# Designing a minibinder for fatty acid-binding protein homolog 5

The target is fatty acid-binding protein homolog 5 from Caenorhabditis elegans.

Target sequence: MSAEQFVGRWKLVESENFEDYLKEVGVGLLLRKAACAAKPTLEIKVNGNKWHVNQLSTFKNTTLEFTLGVEFDETTPDGRQFKSTITIEDGKVVHVQKRIKDSDHDSVITRWFEGEKLITTLQSGSVISRRAYIRE

Starting minibinder: SLERRRTVAEARRLLRRAQRMRAATGNQEDKRGLKLMITMFRGLLANGTVEQLKFLSRIAKEFLRFFAQ

Folding the sequences together gives this model.
Amino acid sequence: MSAEQFVGRWKLVESENFEDYLKEVGVGLLLRKAACAAKPTLEIKVNGNKWHVNQLSTFKNTTLEFTLGVEFDETTPDGRQFKSTITIEDGKVVHVQKRIKDSDHDSVITRWFEGEKLITTLQSGSVISRRAYIRE
Amino acid sequence: SLERRRTVAEARRLLRRAQRMRAATGNQEDKRGLKLMITMFRGLLANGTVEQLKFLSRIAKEFLRFFAQ
């Protein structure tokens, strides 16, 4: 499986347990409701080990830029801050978010393909959310 | 359009409700959430699309129902 398989625009079509994940990681009620109602598009561009991941929605657009295996500073849309590293492991893109504040929570986001669907899981502690995207 | 006028009117009603609730609550977390909602409505009423206002209004109704319970 090559990184080029991820390139393109992906629209959210399935989401399970996402509000519980957001609550576990400390996202406030208003933003949890907004995030769960959103149907974002992911736009992924890859140049070698350098990735751009844009999340596009009616309410807010965000951008991650990173190099695989290189730790970077990440601020989430709700303002949590992480030291993050993204790697490819066993055919999956693994995004590890290490908290900076003790009151925040570590999280792992994993992406891979099942047929034509781009599957994403988000996990913090024992709480796991599963989301699926299809190519636009 | 009629749709835009109705959407703006609902958004303004929700904004006023959020302002009243923010003034009435002593809970700090609730105050922060209501302040964010007020800021978002003001921004979208000034420069937002009908679709953005409808989206925020749906979310705001769910958020405000939480306080009614």

Every structure and binding outcome here comes from computation rather than experiment.

## Round 1: F55Y

Problem: If F55Y goes into the binder's third helix, is the modelled complex more or less stable?

Solution: Less stable. The starting design has no reliable placement on the target, and neither does the variant with tyrosine's added hydroxyl, so contacts cannot explain the difference.

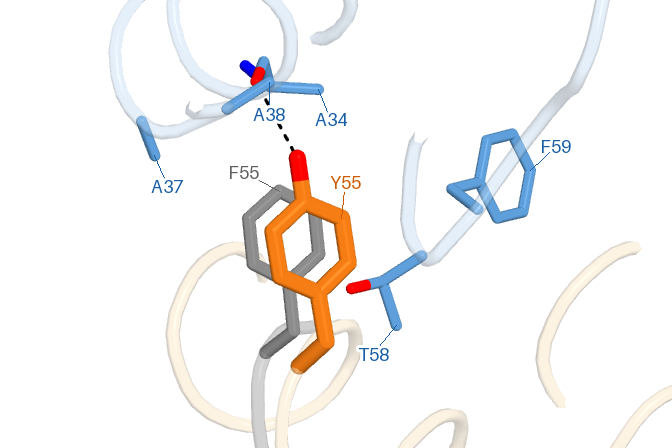
F55Y with target Ala34, Ala37, Ala38, Thr58 and Phe59, showing the old side chain in gray, the new in orange and target residues in blue. Here and below, any dashes link polar atoms that lie close in one sampled model; a bond that most other predictions lack is treated as absent in the text.

## Round 2: E62Y

Problem: Is E62Y, also in helix 3, predicted to strengthen or weaken binding?

Solution: Predicted to weaken it. An aromatic ring replaces a negative charge, but neither version docks convincingly enough to show why that matters. The binder keeps Glu62.

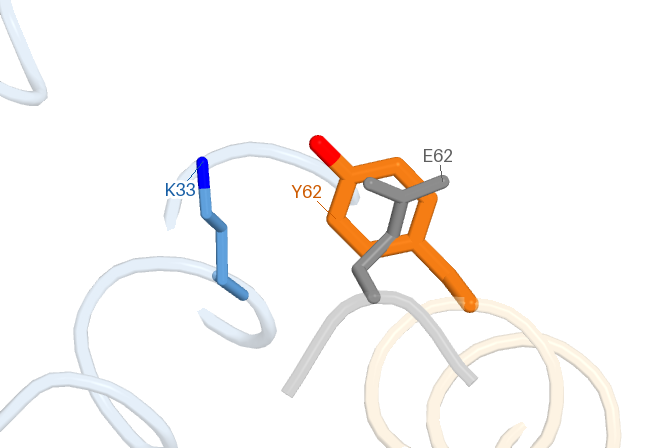
E62Y beside target Lys33.

## Round 3: I59Q

Problem: Does I59Q, in helix 3, reduce the binder's predicted hold on the target?

Solution: Yes, the predicted hold is reduced. The change trades a branched hydrocarbon for a polar amide. With both placements uncertain, no particular contact can be blamed.

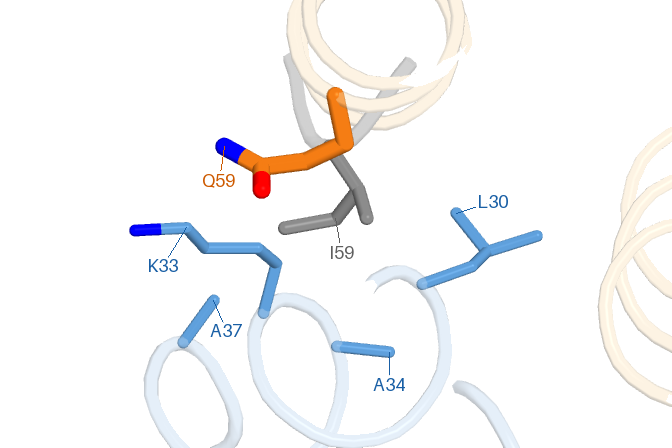
I59Q with target Leu30, Lys33, Ala34 and Ala37.

## Round 4: I59F

Problem: In predicted binding, is I59F an improvement or a regression?

Solution: A regression. Phenylalanine keeps the position hydrophobic while adding bulk, and the binding geometry stays unresolved. The starting sequence remains the best design so far.

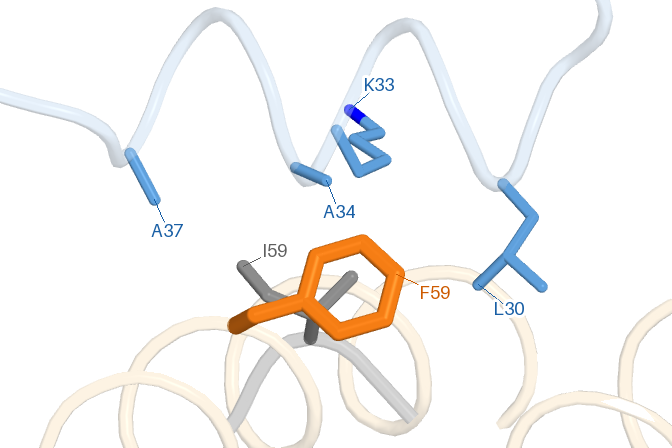
I59F with target Leu30, Lys33, Ala34 and Ala37.

## Round 5: G33Q

Problem: Is G33Q, in helix 2, predicted to improve on the best design so far?

Solution: Yes, by a large margin. The binder, unsettled with Gly33, now takes a well-defined position. Its Gln33 rests against target Gly28 and hydrogen-bonds to the backbone of target Leu29 and Leu30. Backbone groups at the start of a helix often lack partners, so the amide plausibly anchors the binder there. Replacing glycine may also steady the binder's own helix. G33Q is carried forward.

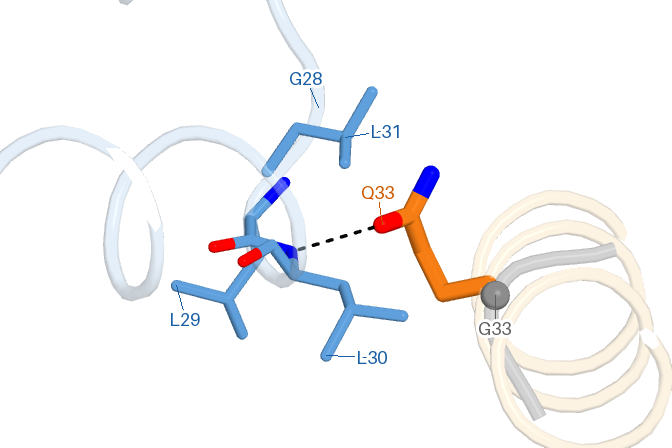
G33Q with target Gly28, Leu29, Leu30 and Leu31.

## Round 6: F63Y

Problem: With F63Y in helix 3, is the complex expected to be more or less stable?

Solution: Less stable. Either ring lies against target Leu29 and Leu30, but with tyrosine, binder Gln33 loses its hydrogen bond to the Leu29 backbone. Accommodating a hydroxyl near these leucines may shift the binder. Phe63 stays.

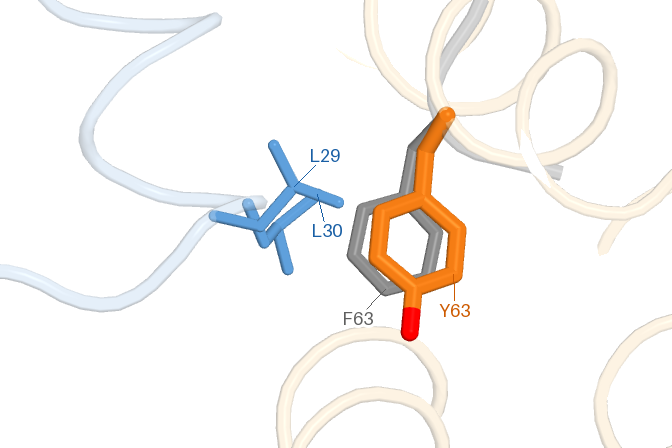
F63Y beside target Leu29 and Leu30.

## Round 7: M40Q

Problem: Is M40Q, in helix 2, predicted to strengthen or weaken binding?

Solution: Predicted to weaken it greatly. Binder Met40 reaches target Leu30, Leu31 and Phe59, whereas Gln40 retains only Phe59. The two side chains are similar in length, which suggests that this greasy patch needs methionine's nonpolar character.

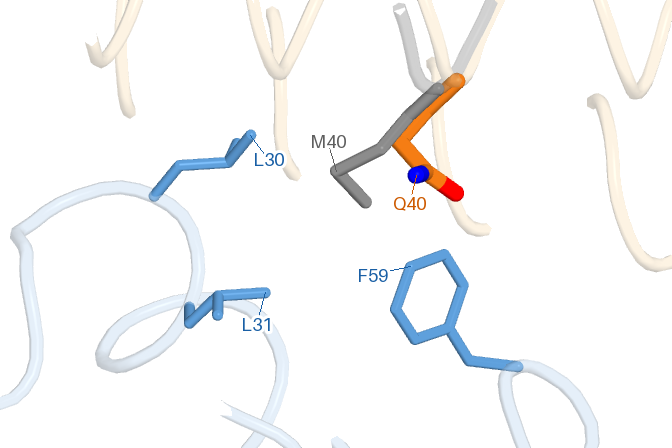
M40Q with target Leu30, Leu31 and Phe59.

## Round 8: L36F

Problem: Does L36F, in helix 2, loosen the binder's modelled hold?

Solution: Yes, severely. Binder Leu36 nestles against target Leu30 and Leu31, and with Phe36 the binder no longer has a dependable placement. The rigid ring probably fits poorly, even though it is hydrophobic.

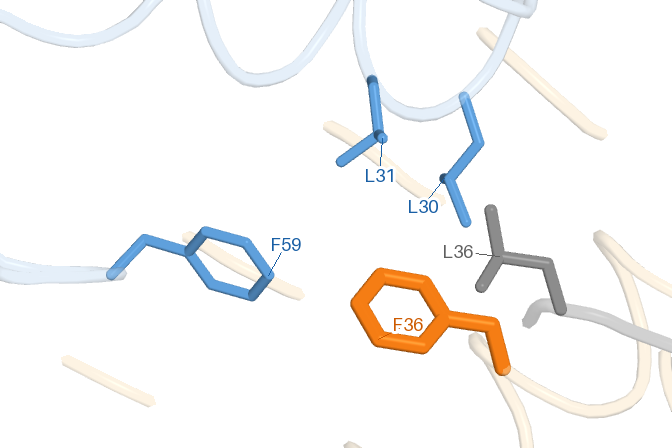
L36F with target Leu30, Leu31 and Phe59.

## Round 9: I59Y

Problem: In computed binding, is I59Y an improvement or a regression over the best design so far?

Solution: A large regression. Binder Ile59 sits against Lys33 and Ala34 on the target helix, while the tyrosine variant cannot be placed with confidence. There may be too little room between the helices for an aromatic ring.

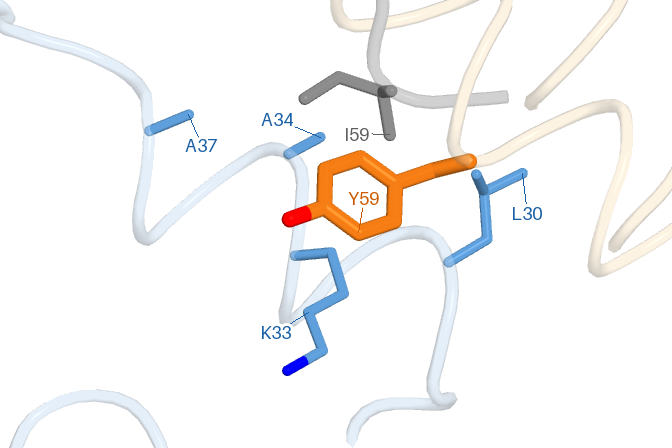
I59Y with target Leu30, Lys33, Ala34 and Ala37.

## Round 10: L36E

Problem: Is L36E predicted to improve on the best design so far?

Solution: No, it is a long step backward. Binder Glu36 touches target Gly28 and Leu31 and hydrogen-bonds to the backbone of Leu30 and Leu31, while binder Gln52 gains a bond to the backbone of target Phe59. However, leucine's packing against Leu30 disappears, and binder Gln33 loses its Gly28 contact and its backbone bonds. Glutamate seems to compete with Gln33 for the same helix end, so new hydrogen bonds can cost more than they bring.

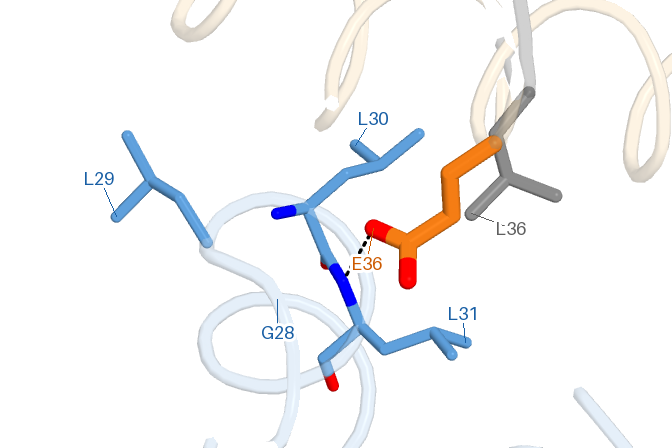
L36E with target Gly28, Leu29, Leu30 and Leu31.

## Round 11: Q52M

Problem: If Q52M goes into helix 3, is the modelled complex more or less stable?

Solution: Much less stable. Binder Gln52 only grazes target Thr58 and Phe59, and Met52 just brushes Thr58. Such marginal contacts do not explain so large a drop. Gln52 stays.

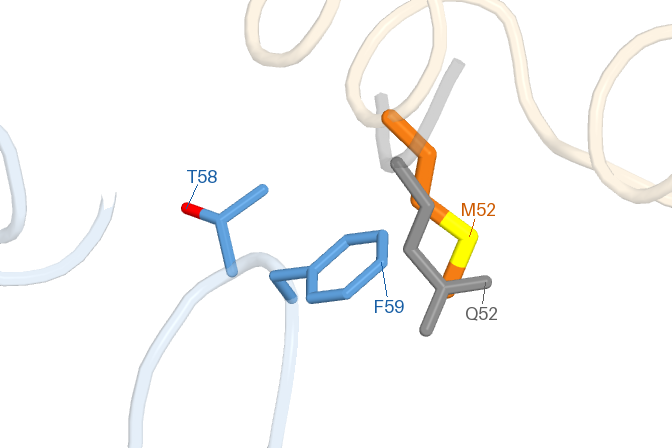
Q52M beside target Thr58 and Phe59.

## Round 12: I59N

Problem: Is I59N predicted to strengthen or weaken binding?

Solution: Predicted to weaken it sharply. Isoleucine's fit against target Lys33 and Ala34 gives way to an uncertain binding geometry. Asparagine is compact, so polarity is the likelier problem: an amide is a poor partner for alanine's methyl group and lysine's hydrocarbon stem.

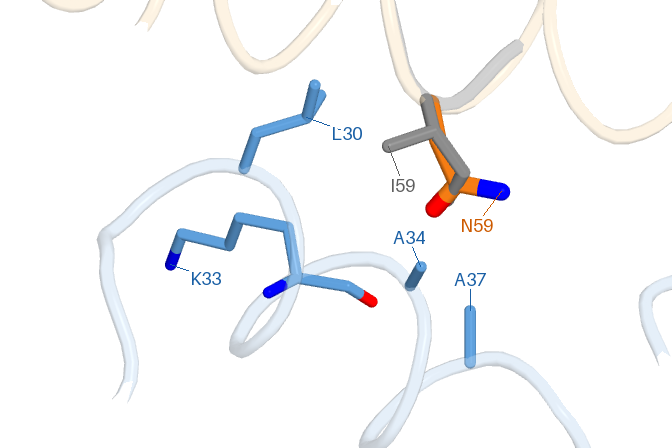
I59N, superimposed on the earlier design's pose, with target Leu30, Lys33, Ala34 and Ala37.

## Round 13: I59V

Problem: Does I59V reduce the binder's predicted hold on the target?

Solution: No, the predicted hold becomes firmer. Valine preserves isoleucine's contacts with target Lys33 and Ala34, and binder Phe55 now also meets target Thr58. A smaller, still nonpolar side chain may let helix 3 settle closer, consistent with the losses from bulky and polar replacements here. I59V is carried forward alongside G33Q.

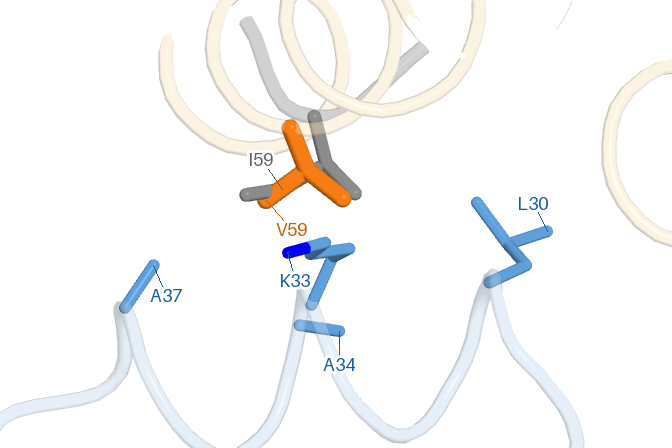
I59V with target Leu30, Lys33, Ala34 and Ala37.

## Round 14: L36Y

Problem: For predicted binding, is L36Y an improvement or a regression?

Solution: A major regression. Binder Leu36 fits against target Leu30 and Leu31, but Tyr36 leaves the complex without a trustworthy arrangement. Taken with phenylalanine and glutamate, this suggests that the site needs both leucine's shape and its nonpolar surface.

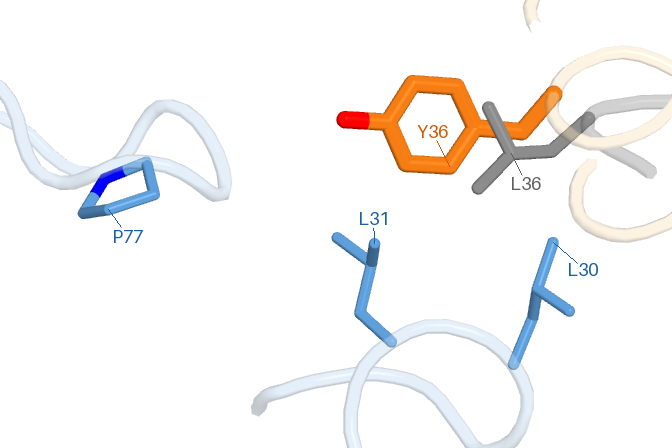
L36Y with target Leu30, Leu31 and Pro77.

## Round 15: F55Y

Problem: With G33Q and I59V in place, is F55Y predicted to be an improvement?

Solution: No, it is a big step backward. Binder Phe55 lies against target Ala34, Ala37, Ala38, Thr58 and Phe59. Tyr55 hydrogen-bonds to the Ala34 backbone but gives up packing with Ala34 and Ala38. Binder Gln33 also loses its bond to target Leu29, and binder Glu62 its packing against target Lys33. Satisfying the hydroxyl appears to pull the wider interface out of alignment.

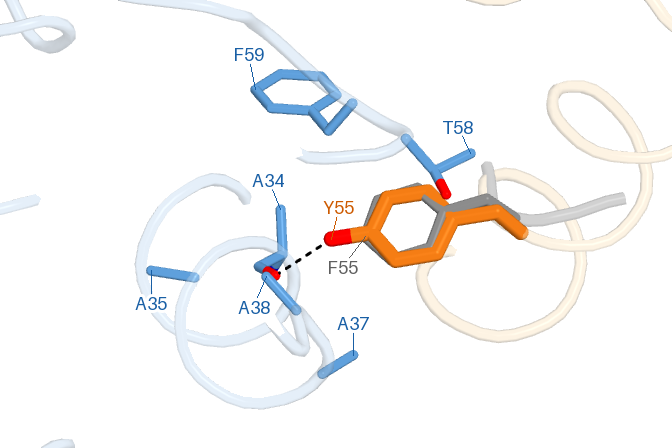
F55Y with target Ala34, Ala35, Ala37, Ala38, Thr58 and Phe59.

## Round 16: F63V

Problem: If F63V goes into the binder, is the complex expected to be more or less stable?

Solution: More stable. Valine keeps phenylalanine's contacts with target Leu29 and Leu30 and adds Lys33. Binder Gln33 and Phe67 gain packing against target Leu29, as does binder Met40 against target Leu30. Removing the ring probably lets the surfaces close together, which also fits the poorer result with tyrosine. F63V is kept.

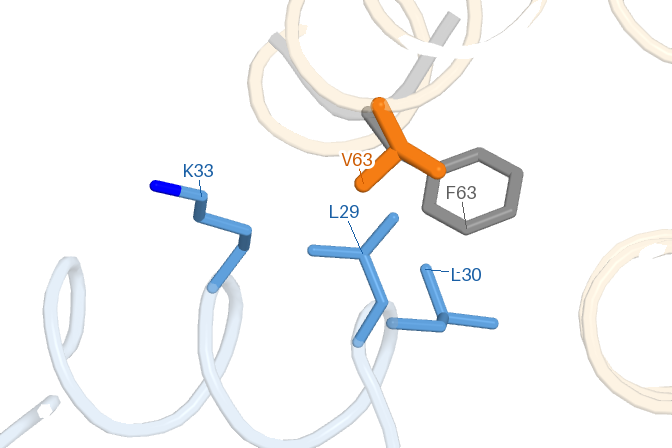
F63V with target Leu29, Leu30 and Lys33.

## What the target wants from a binder

The best design overall combines G33Q, I59V and F63V. It ranks far above the start in predicted binding, and its interface is modelled with confidence.

Final sequence: SLERRRTVAEARRLLRRAQRMRAATGNQEDKRQLKLMITMFRGLLANGTVEQLKFLSRVAKEVLRFFAQ

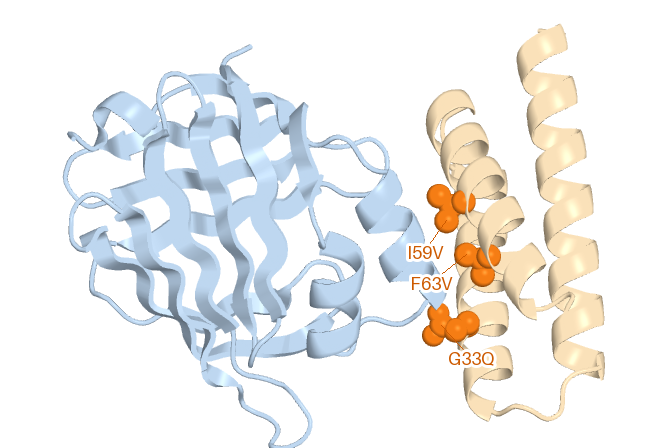
The whole final complex, with the target in pale blue, the binder in pale orange and side chains that differ from the start as orange spheres.

On binder helix 2, the predictions favor glutamine at position 33, bonding to the backbone of target Leu29 and Leu30. Nonpolar side chains follow it: binder Leu36, Met37 and Met40 together cover target Leu30, Leu31 and Phe59.

On helix 3, they favor phenylalanine at position 55, spanning the target's helical alanines and its Thr58–Phe59 loop, and small, nonpolar valines at 59 and 63. Binder Glu62 forms a salt bridge with target Lys33, while binder Phe66 and Phe67 cover target Leu29. Glutamine is preferred to methionine at 52, for reasons the contacts leave unclear.

The predictions argue against aromatic rings at binder positions 36 and 59, polar replacements at 36, 40 and 59, and tyrosine at 55 or 63. They also disfavor new hydrogen bonds that come at the expense of nonpolar packing and the binder's Gln33 anchor.